Client: What is the target, and where does the binder sit?

Consultant: It is an antitoxin Xre/MbcA/ParS-like toxin-binding domain-containing protein from Tsukamurella, possibly just one domain of it. The site is a largely helical surface mixing hydrophobic side chains with polar and acidic ones. Every structure and outcome here comes from computer prediction, with nothing measured at the bench.

Client: Here is the target sequence: MSDQQQADLDLVLARAAEIWAPAVIQDWLTGSNSYLGGARPIDVLRLRGPEEVLAALEAARAGVIG

And the starting nanobody, numbered sequentially along its chain: QVQLVESGGGLVQAGGSLRLSCAASGFTFSNYLQGWYRQAPGKEREFVAAISSPDGTTYYADSVKGRFTISRDNAKNTVYLQMNSLKPEDTAVYYCAVLAVDLSGDNPVYAYWGQGTQVTVSS

Structure prediction before any mutation:
Amino acid sequence: MSDQQQADLDLVLARAAEIWAPAVIQDWLTGSNSYLGGARPIDVLRLRGPEEVLAALEAARAGVIG
Amino acid sequence: QVQLVESGGGLVQAGGSLRLSCAASGFTFSNYLQGWYRQAPGKEREFVAAISSPDGTTYYADSVKGRFTISRDNAKNTVYLQMNSLKPEDTAVYYCAVLAVDLSGDNPVYAYWGQGTQVTVSS
């Protein structure tokens, strides 16, 4: 685990916390996400950093499905 | 065993201030977020503020920016929420929370909650 990966995770968790309670964050991070082409946000975060995951969060915040 | 103990809630008039405390113990994670959610009657629990450990980076909900300040006292292993310019809309039960993810495992989100402390802001 790198310092950069930890900082990326902290940012994503803090932004997700603005939207949801922790149990929902768990489900969101580990579920297949259509904005991410079916990938799990936690996998995208680990492999490609936080930018795409933060975009997916902003889409969810805007109530795209709702 | 993880324990989160909140204190500092109470009744205060609009425009006033309160300081909440959250003492934390029993973590095995070296990196985590510790902070506050709140829940008003009939509403969903909402994020208020968080601070990362050990970096100390702070995060705030838009509704509290400029009025609330989160900080950490390393000597006491305690996180504080200084709430200024309080409004009746801030009335809620405030819950201390800790969030962490284990990137080396199945990537579970670990979440811990305190019992909550009531903040009531009268007009």
């Amino acid at each position: 685990m790198s310092d950069q990966q930890q900082a990326d995770l902290d940012l994503v968790l803090a932004r997700a916390a603005e939207i949801w309670a922790p149990a929902v964050i768990q489900d969101w991070l580990t579920g297949s996400n259509s904005y991410l082409g079916g990938a799990r946000p936690i996998d995208v975060l680990r492999l490609r950093g936080p930018e795409e995951v933060l975009a997916a969060l902003e889409a969810a915040r805007a109530g795209v499905i709702g | 065993q993880v324990q989160l103990v909140e204190s500092g809630g109470g009744l205060v008039q609009a425009g006033g201030s309160l300081r909440l405390s959250c003492a934390a113990s029993g973590f095995t994670f070296s990196n985590y977020l510790q902070g506050w959610y709140r829940q008003a009657p009939g509403k969903e629990r909402e994020f208020v503020a968080a601070i990362s450990s050990p970096d100390g980076t702070t995060y705030y909900a838009d509704s509290v920016k400029g009025r609330f300040t989160i900080s950490r006292d390393n000597a006491k292993n305690t996180v504080y929420l200084q709430m200024n310019s309080l409004k009746p809309e801030d009335t809620a039960v405030y819950y201390c929370a800790v969030l962490a993810v284990d990137l080396s495992g199945d990537n579970p989100v670990y979440a811990y909650w305190g019992q909550g402390t009531q903040v009531t802001v009268s007009s």

How do they meet?

Consultant: The binder's CDR3 lies against target residues including L9, L13, P22, Q26 and I42. CDR1 and CDR2 reach Q6, D10, L13 and A14, while the framework covers A17, E18 and P22. Each mutant is compared with the incumbent, the best design so far.

Client: The first mutation is Y to V at position 110, in CDR3. The tyrosine has no stable contact with the target.

Consultant: The modelled interface deteriorates, and the mutant cannot be placed with confidence. Contacts don't explain this; perhaps the ring supports the loop's shape.

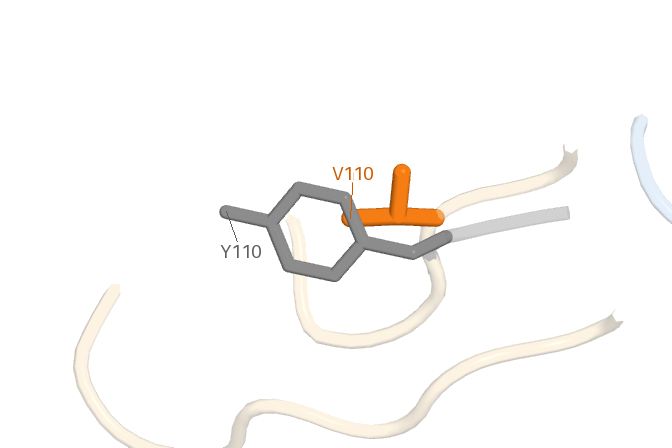
Y to V at position 110, with no target residue near enough to draw; close-ups show old side chains gray, new ones orange and target residues blue. Each close-up shows one of several predicted models, with close polar atoms joined by dashes; the text goes by what most predictions agree on, which may be fewer bonds.

Client: What about L to V at position 33, in CDR1? That leucine rests on the target's L13 and A14.

Consultant: Here too the modelled interface deteriorates, with no reliable pose. Valine is still hydrophobic but may be too short to reach the helix.

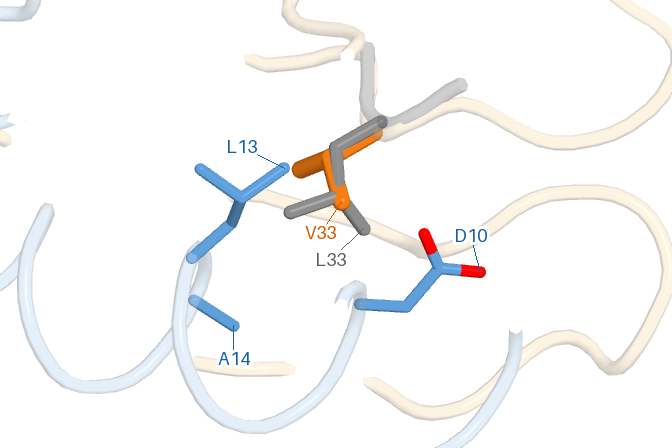
L to V at position 33, with target D10, L13 and A14.

Client: And P to V at position 108, in CDR3, where proline only grazes the target's Q26?

Consultant: The modelled interface improves greatly, making this mutant the incumbent. Valine also just grazes Q26, but the binder shifts. Its L33 moves from the target's L13 and A14 to D10, and its N31 leaves Q6. Framework Y37 now hydrogen-bonds to the target's A14 backbone and packs against E18. Removing proline's backbone constraint probably lets the loop, and so the whole binder, settle differently.

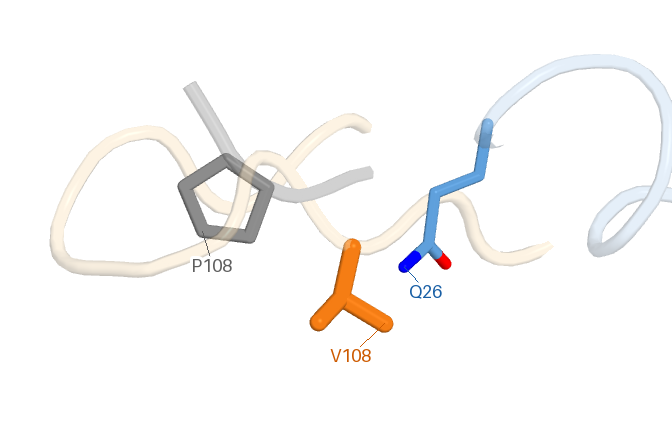
P to V at position 108, beside target Q26.

Client: With V108 in place and L33 against the target's D10, how does L to V at position 33 fare?

Consultant: The modelled interface deteriorates sharply, and no dependable pose emerges. Leucine's extra reach seems to matter in this arrangement too.

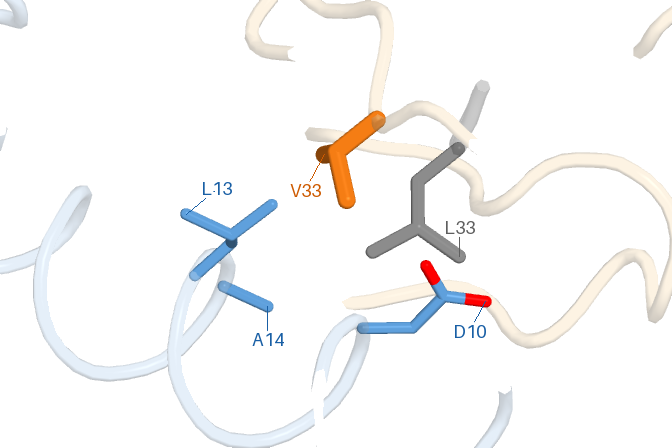
L to V at position 33, near target D10, L13 and A14.

Client: Next is D to S at position 106, a CDR3 aspartate that brushes the target's Q26.

Consultant: The modelled interface deteriorates. Position 106 gains a backbone hydrogen bond to the target's R40, but the pose shifts, and the binder's L33 loses D10 while Y37 loses A14 and E18. The aspartate may help set the loop's position despite touching so little.

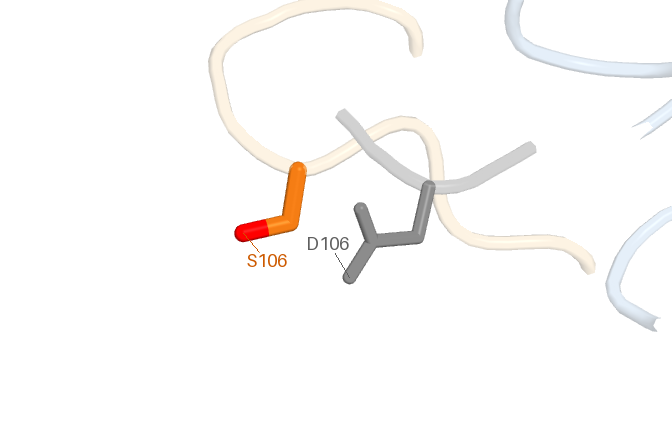
D to S at position 106, with the old binder overlaid on the new pose and no target residue near enough to draw.

Client: In CDR2, serine makes only glancing contact with the target's D10. What does S to N at position 52 do?

Consultant: It makes the modelled interface deteriorate badly. Asparagine hydrogen-bonds to D10 and packs against it, but the binder adopts a different pose. The larger side chain may not fit the incumbent's arrangement, and one new bond doesn't compensate.

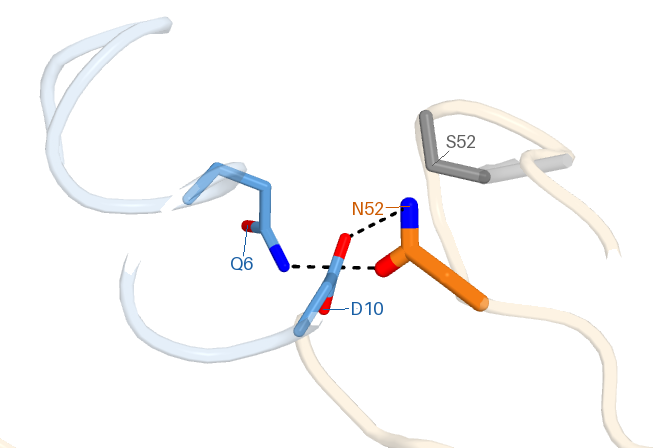
S to N at position 52, with target Q6 and D10.

Client: And S to H at position 52, replacing that same light contact?

Consultant: Again the modelled interface deteriorates steeply, this time without a trustworthy pose. Histidine can also donate a hydrogen bond, so limited space is a likelier problem than polarity.

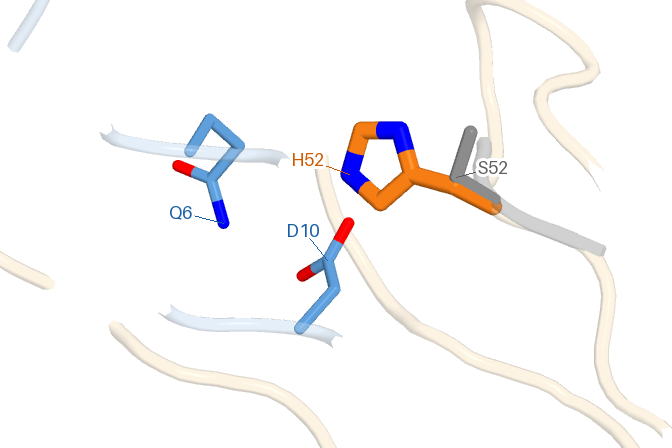
S to H at position 52, overlaid on the earlier pose near target Q6 and D10.

Client: CDR3's L99 packs against the target's L13 and A17. What happens with L to G at position 99?

Consultant: The modelled interface deteriorates severely, leaving the binder's placement uncertain. Glycine probably leaves this hydrophobic patch uncovered, and may loosen the base of the loop.

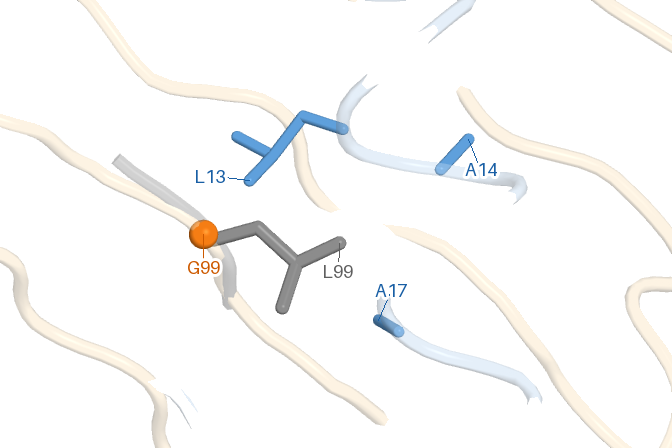
L to G at position 99, overlaid on the earlier pose with target L13, A14 and A17.

Client: How about L to Y at position 99, over the same two residues?

Consultant: No convincing pose appears, and the modelled interface deteriorates heavily. With glycine and tyrosine both losing, the patch seems to suit a medium-sized aliphatic side chain.

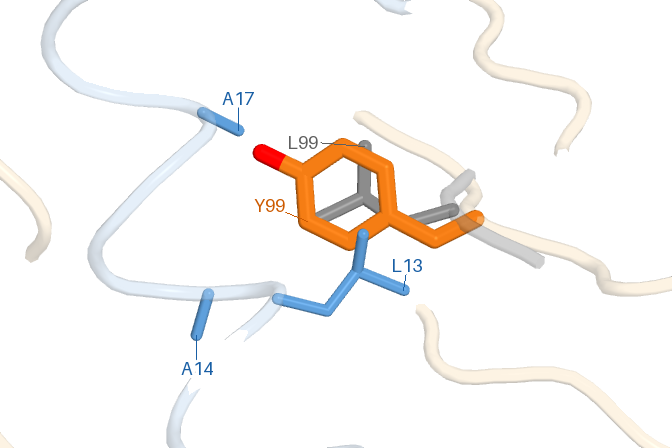
L to Y at position 99, overlaid on the earlier pose with target L13, A14 and A17.

Client: Now V to L at position 109. This CDR3 valine packs against the target's P22, I25 and Q26, and has a backbone hydrogen bond to Q26.

Consultant: The modelled interface deteriorates markedly. Leucine keeps all those contacts and adds L13, but the binder moves. Its Y37 loses A14 and E18, and its R45 loses a hydrogen bond to the target's A17 backbone. The longer side chain may lever the framework out of position.

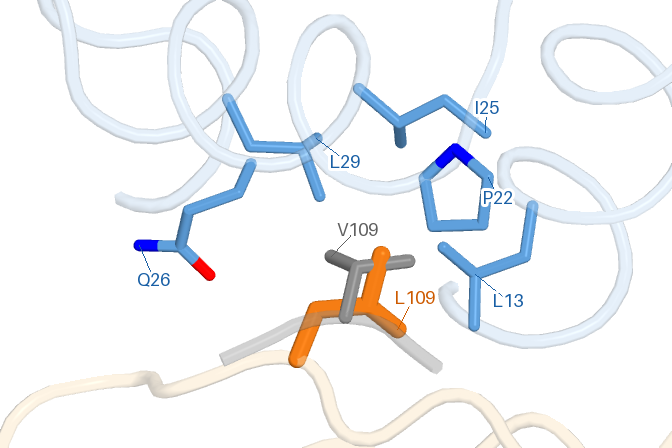
L in place of V at position 109, among target L13, P22, I25, Q26 and L29.

Client: What about Y to R at position 59, in CDR2? The tyrosine lies against the target's D10 and hydrogen-bonds to it.

Consultant: With arginine, the modelled interface deteriorates drastically. In a different pose, it leaves D10, packs against the target's A14 and forms a salt bridge with E18, close to the like-charged R15. That repulsion and the lost hold on D10 probably outweigh the bridge.

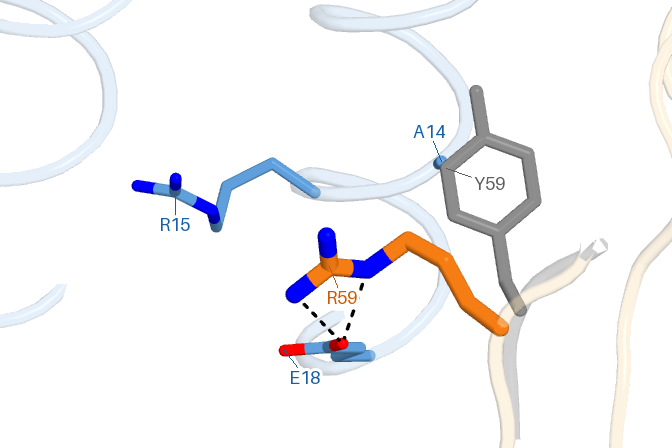
Y to R at position 59, with the old binder overlaid on the new pose near target A14, R15 and E18.

Client: Take L to S at position 33, where leucine meets the target's D10.

Consultant: The modelled interface deteriorates substantially, and the prediction settles on no firm pose. A hydroxyl might seem to suit aspartate, but serine, like valine, probably fills too little space.

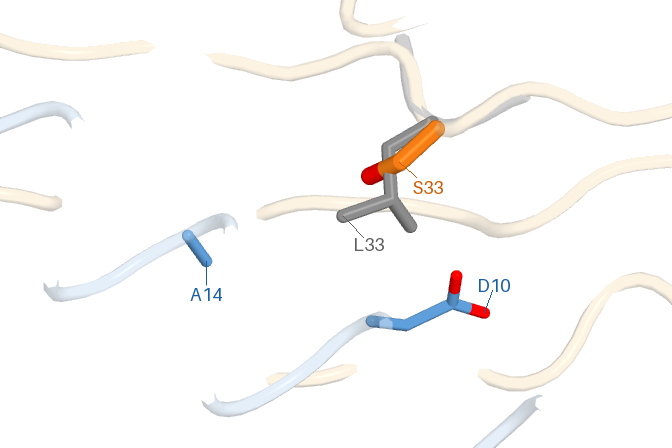
L to S at position 33, overlaid on the earlier pose with target D10 and A14.

Client: And L to W at position 33, starting from that same D10 contact?

Consultant: By a wide margin, the modelled interface deteriorates. Tryptophan packs against the target's L13 and A17 in a shifted pose, and the binder's Y37 and R45 lose their hydrogen bonds to A14 and A17. The ring apparently finds room only by displacing the binder.

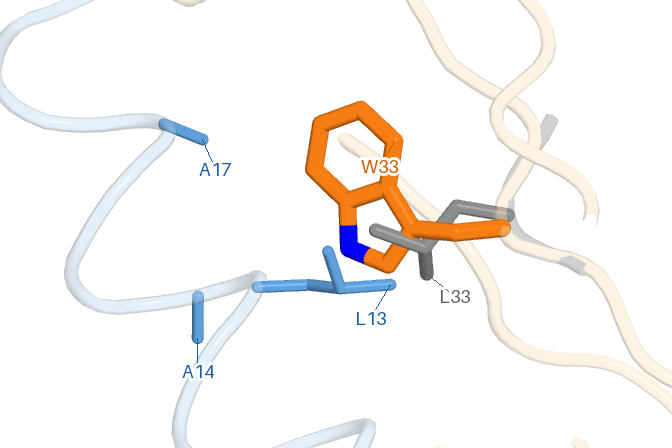
L to W at position 33, with the old binder overlaid on the new pose near target L13, A14 and A17.

Client: Does L to F at position 33 behave differently at that spot beside D10?

Consultant: No, the modelled interface deteriorates sharply. Phenylalanine covers the target's L13, A14 and A17, but the binder shifts and loses the same framework bonds. Local hydrophobic packing seems a poor trade for them.

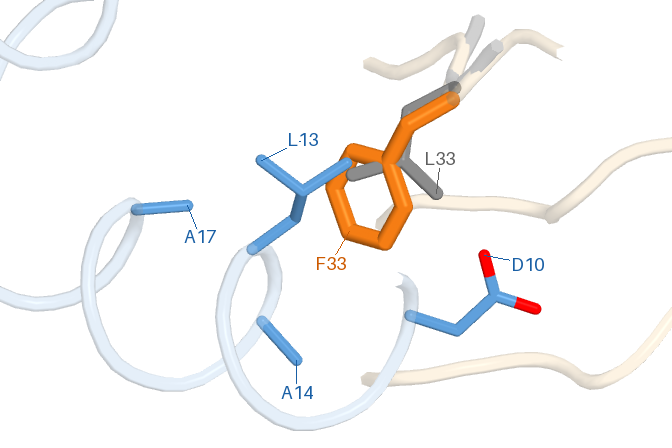
L to F at position 33, with the old binder overlaid on the new pose near target D10, L13, A14 and A17.

Client: What does D to K at position 106 bring, given the aspartate's faint contact with the target's Q26?

Consultant: The modelled interface deteriorates. Lysine finds no lasting partner, and as with serine the pose shifts, taking the binder's L33 off D10 and Y37 off A14 and E18. Both mutations remove the carboxylate, which may help hold the loop, though direct contacts don't show how.

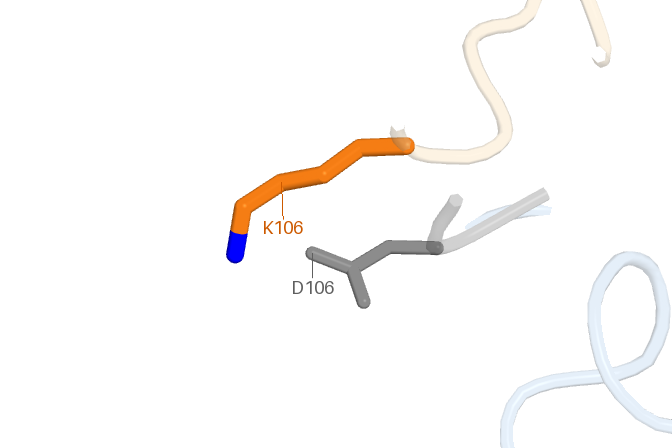
D to K at position 106, with the old binder overlaid on the new pose and no target residue near enough to draw.

Client: Consider L to H at position 33, again replacing the leucine against the target's D10.

Consultant: The modelled interface deteriorates strongly. Histidine packs against the target's L13 and A14 instead, and the shifted binder again loses its framework bonds to A14 and A17. Smaller residues lose the pose and rings move it, suggesting that leucine's particular shape matters.

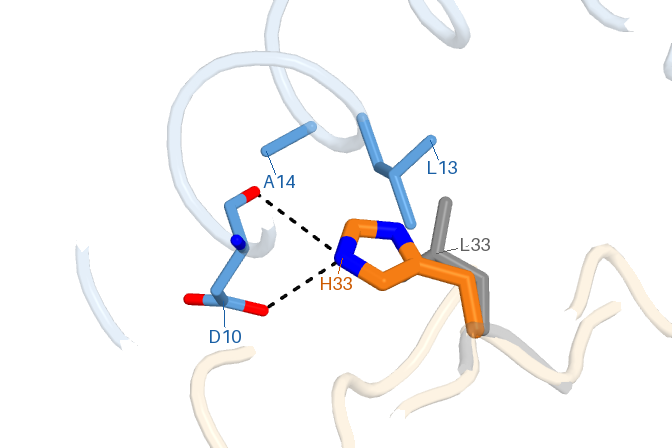
L to H at position 33, with the old binder overlaid on the new pose near target D10, L13 and A14.

Client: How does S to F at position 52 fare, where serine skims the target's D10?

Consultant: The binder has no credible placement, and the modelled interface deteriorates greatly. Asparagine, histidine and phenylalanine differ in chemistry but all exceed serine in size, which points to crowding.

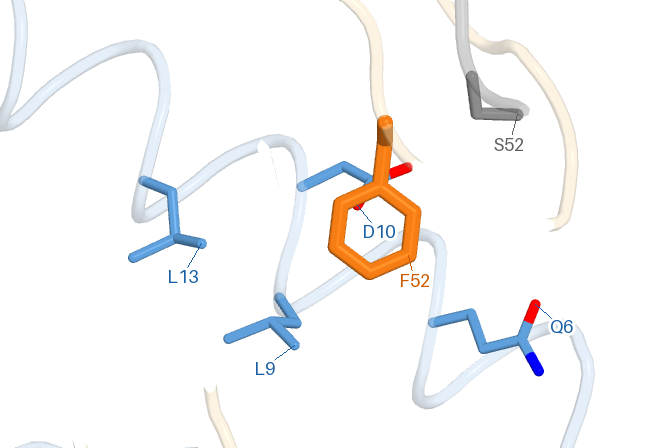
S to F at position 52, with target Q6, L9, D10 and L13.

Client: In CDR3, N107 packs against the target's T30. What about N to L at position 107?

Consultant: The modelled interface improves, and this mutant becomes the incumbent. Leucine keeps T30, adds packing against the target's Q26, L29 and I42, and gains a backbone hydrogen bond to Q26. A nonpolar side chain probably suits L29 and I42 better than an amide does.

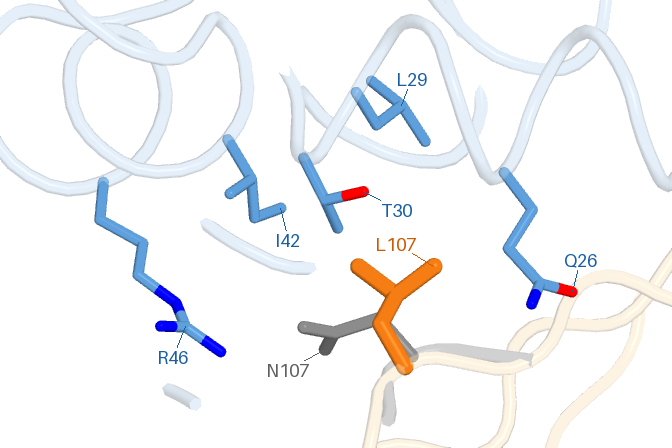
N to L at position 107, with target Q26, L29, T30, I42 and R46.

Client: And L to D at position 107, from that leucine against Q26, L29, T30 and I42?

Consultant: The modelled interface deteriorates, so leucine stays. Aspartate forms a salt bridge with the target's R46 but gives up the packing and the backbone bond. Covering the hydrophobic patch appears to be worth more than pairing a charge at its edge.

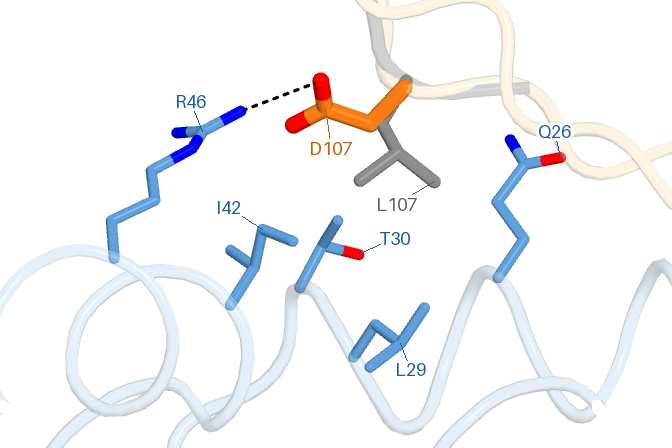
L to D at position 107, with target Q26, L29, T30, I42 and R46.

Client: Which design is best overall?

Consultant: The one carrying P to V at position 108 and N to L at position 107. Its modelled interface improves greatly over the start and is predicted confidently, although real binding remains unknown.

Its sequence is: QVQLVESGGGLVQAGGSLRLSCAASGFTFSNYLQGWYRQAPGKEREFVAAISSPDGTTYYADSVKGRFTISRDNAKNTVYLQMNSLKPEDTAVYYCAVLAVDLSGDLVVYAYWGQGTQVTVSS

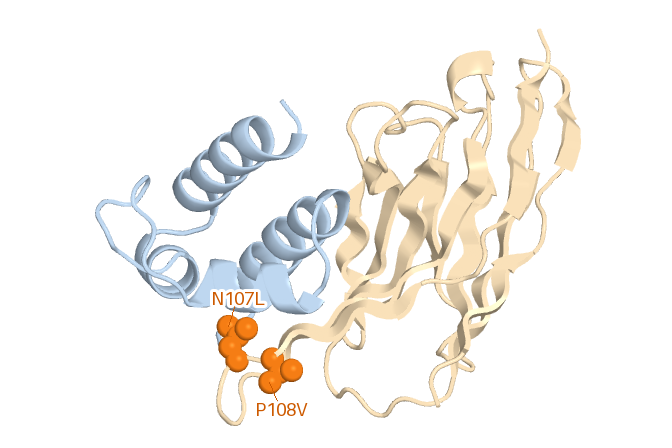
The whole final complex, with the target pale blue, the binder pale orange and side chains that differ from the start as orange spheres.

Client: So what does this target want from a binder?

Consultant: The predictions favor well-fitted aliphatic side chains in CDR3: L99 on the target's L13 and A17, L107 on L29, T30 and I42, and V109 on P22 and I25, with both 107 and 109 making backbone hydrogen bonds to Q26. The binder's V101 and L103 add packing toward the target's N-terminus. Valine is preferred to proline at 108, and D106 and Y110 seem worth keeping despite little direct contact.

Around the target's D10, the predictions favor leucine at binder position 33, a small serine at 52 and a hydrogen-bonding tyrosine at 59. Framework Y37, R45 and F47 hold the target's A14, A17 and E18. The predictions weigh against shrinking 33 or 99, putting rings there, enlarging 52 or 109, and trading established packing for a salt bridge at 59 or 107.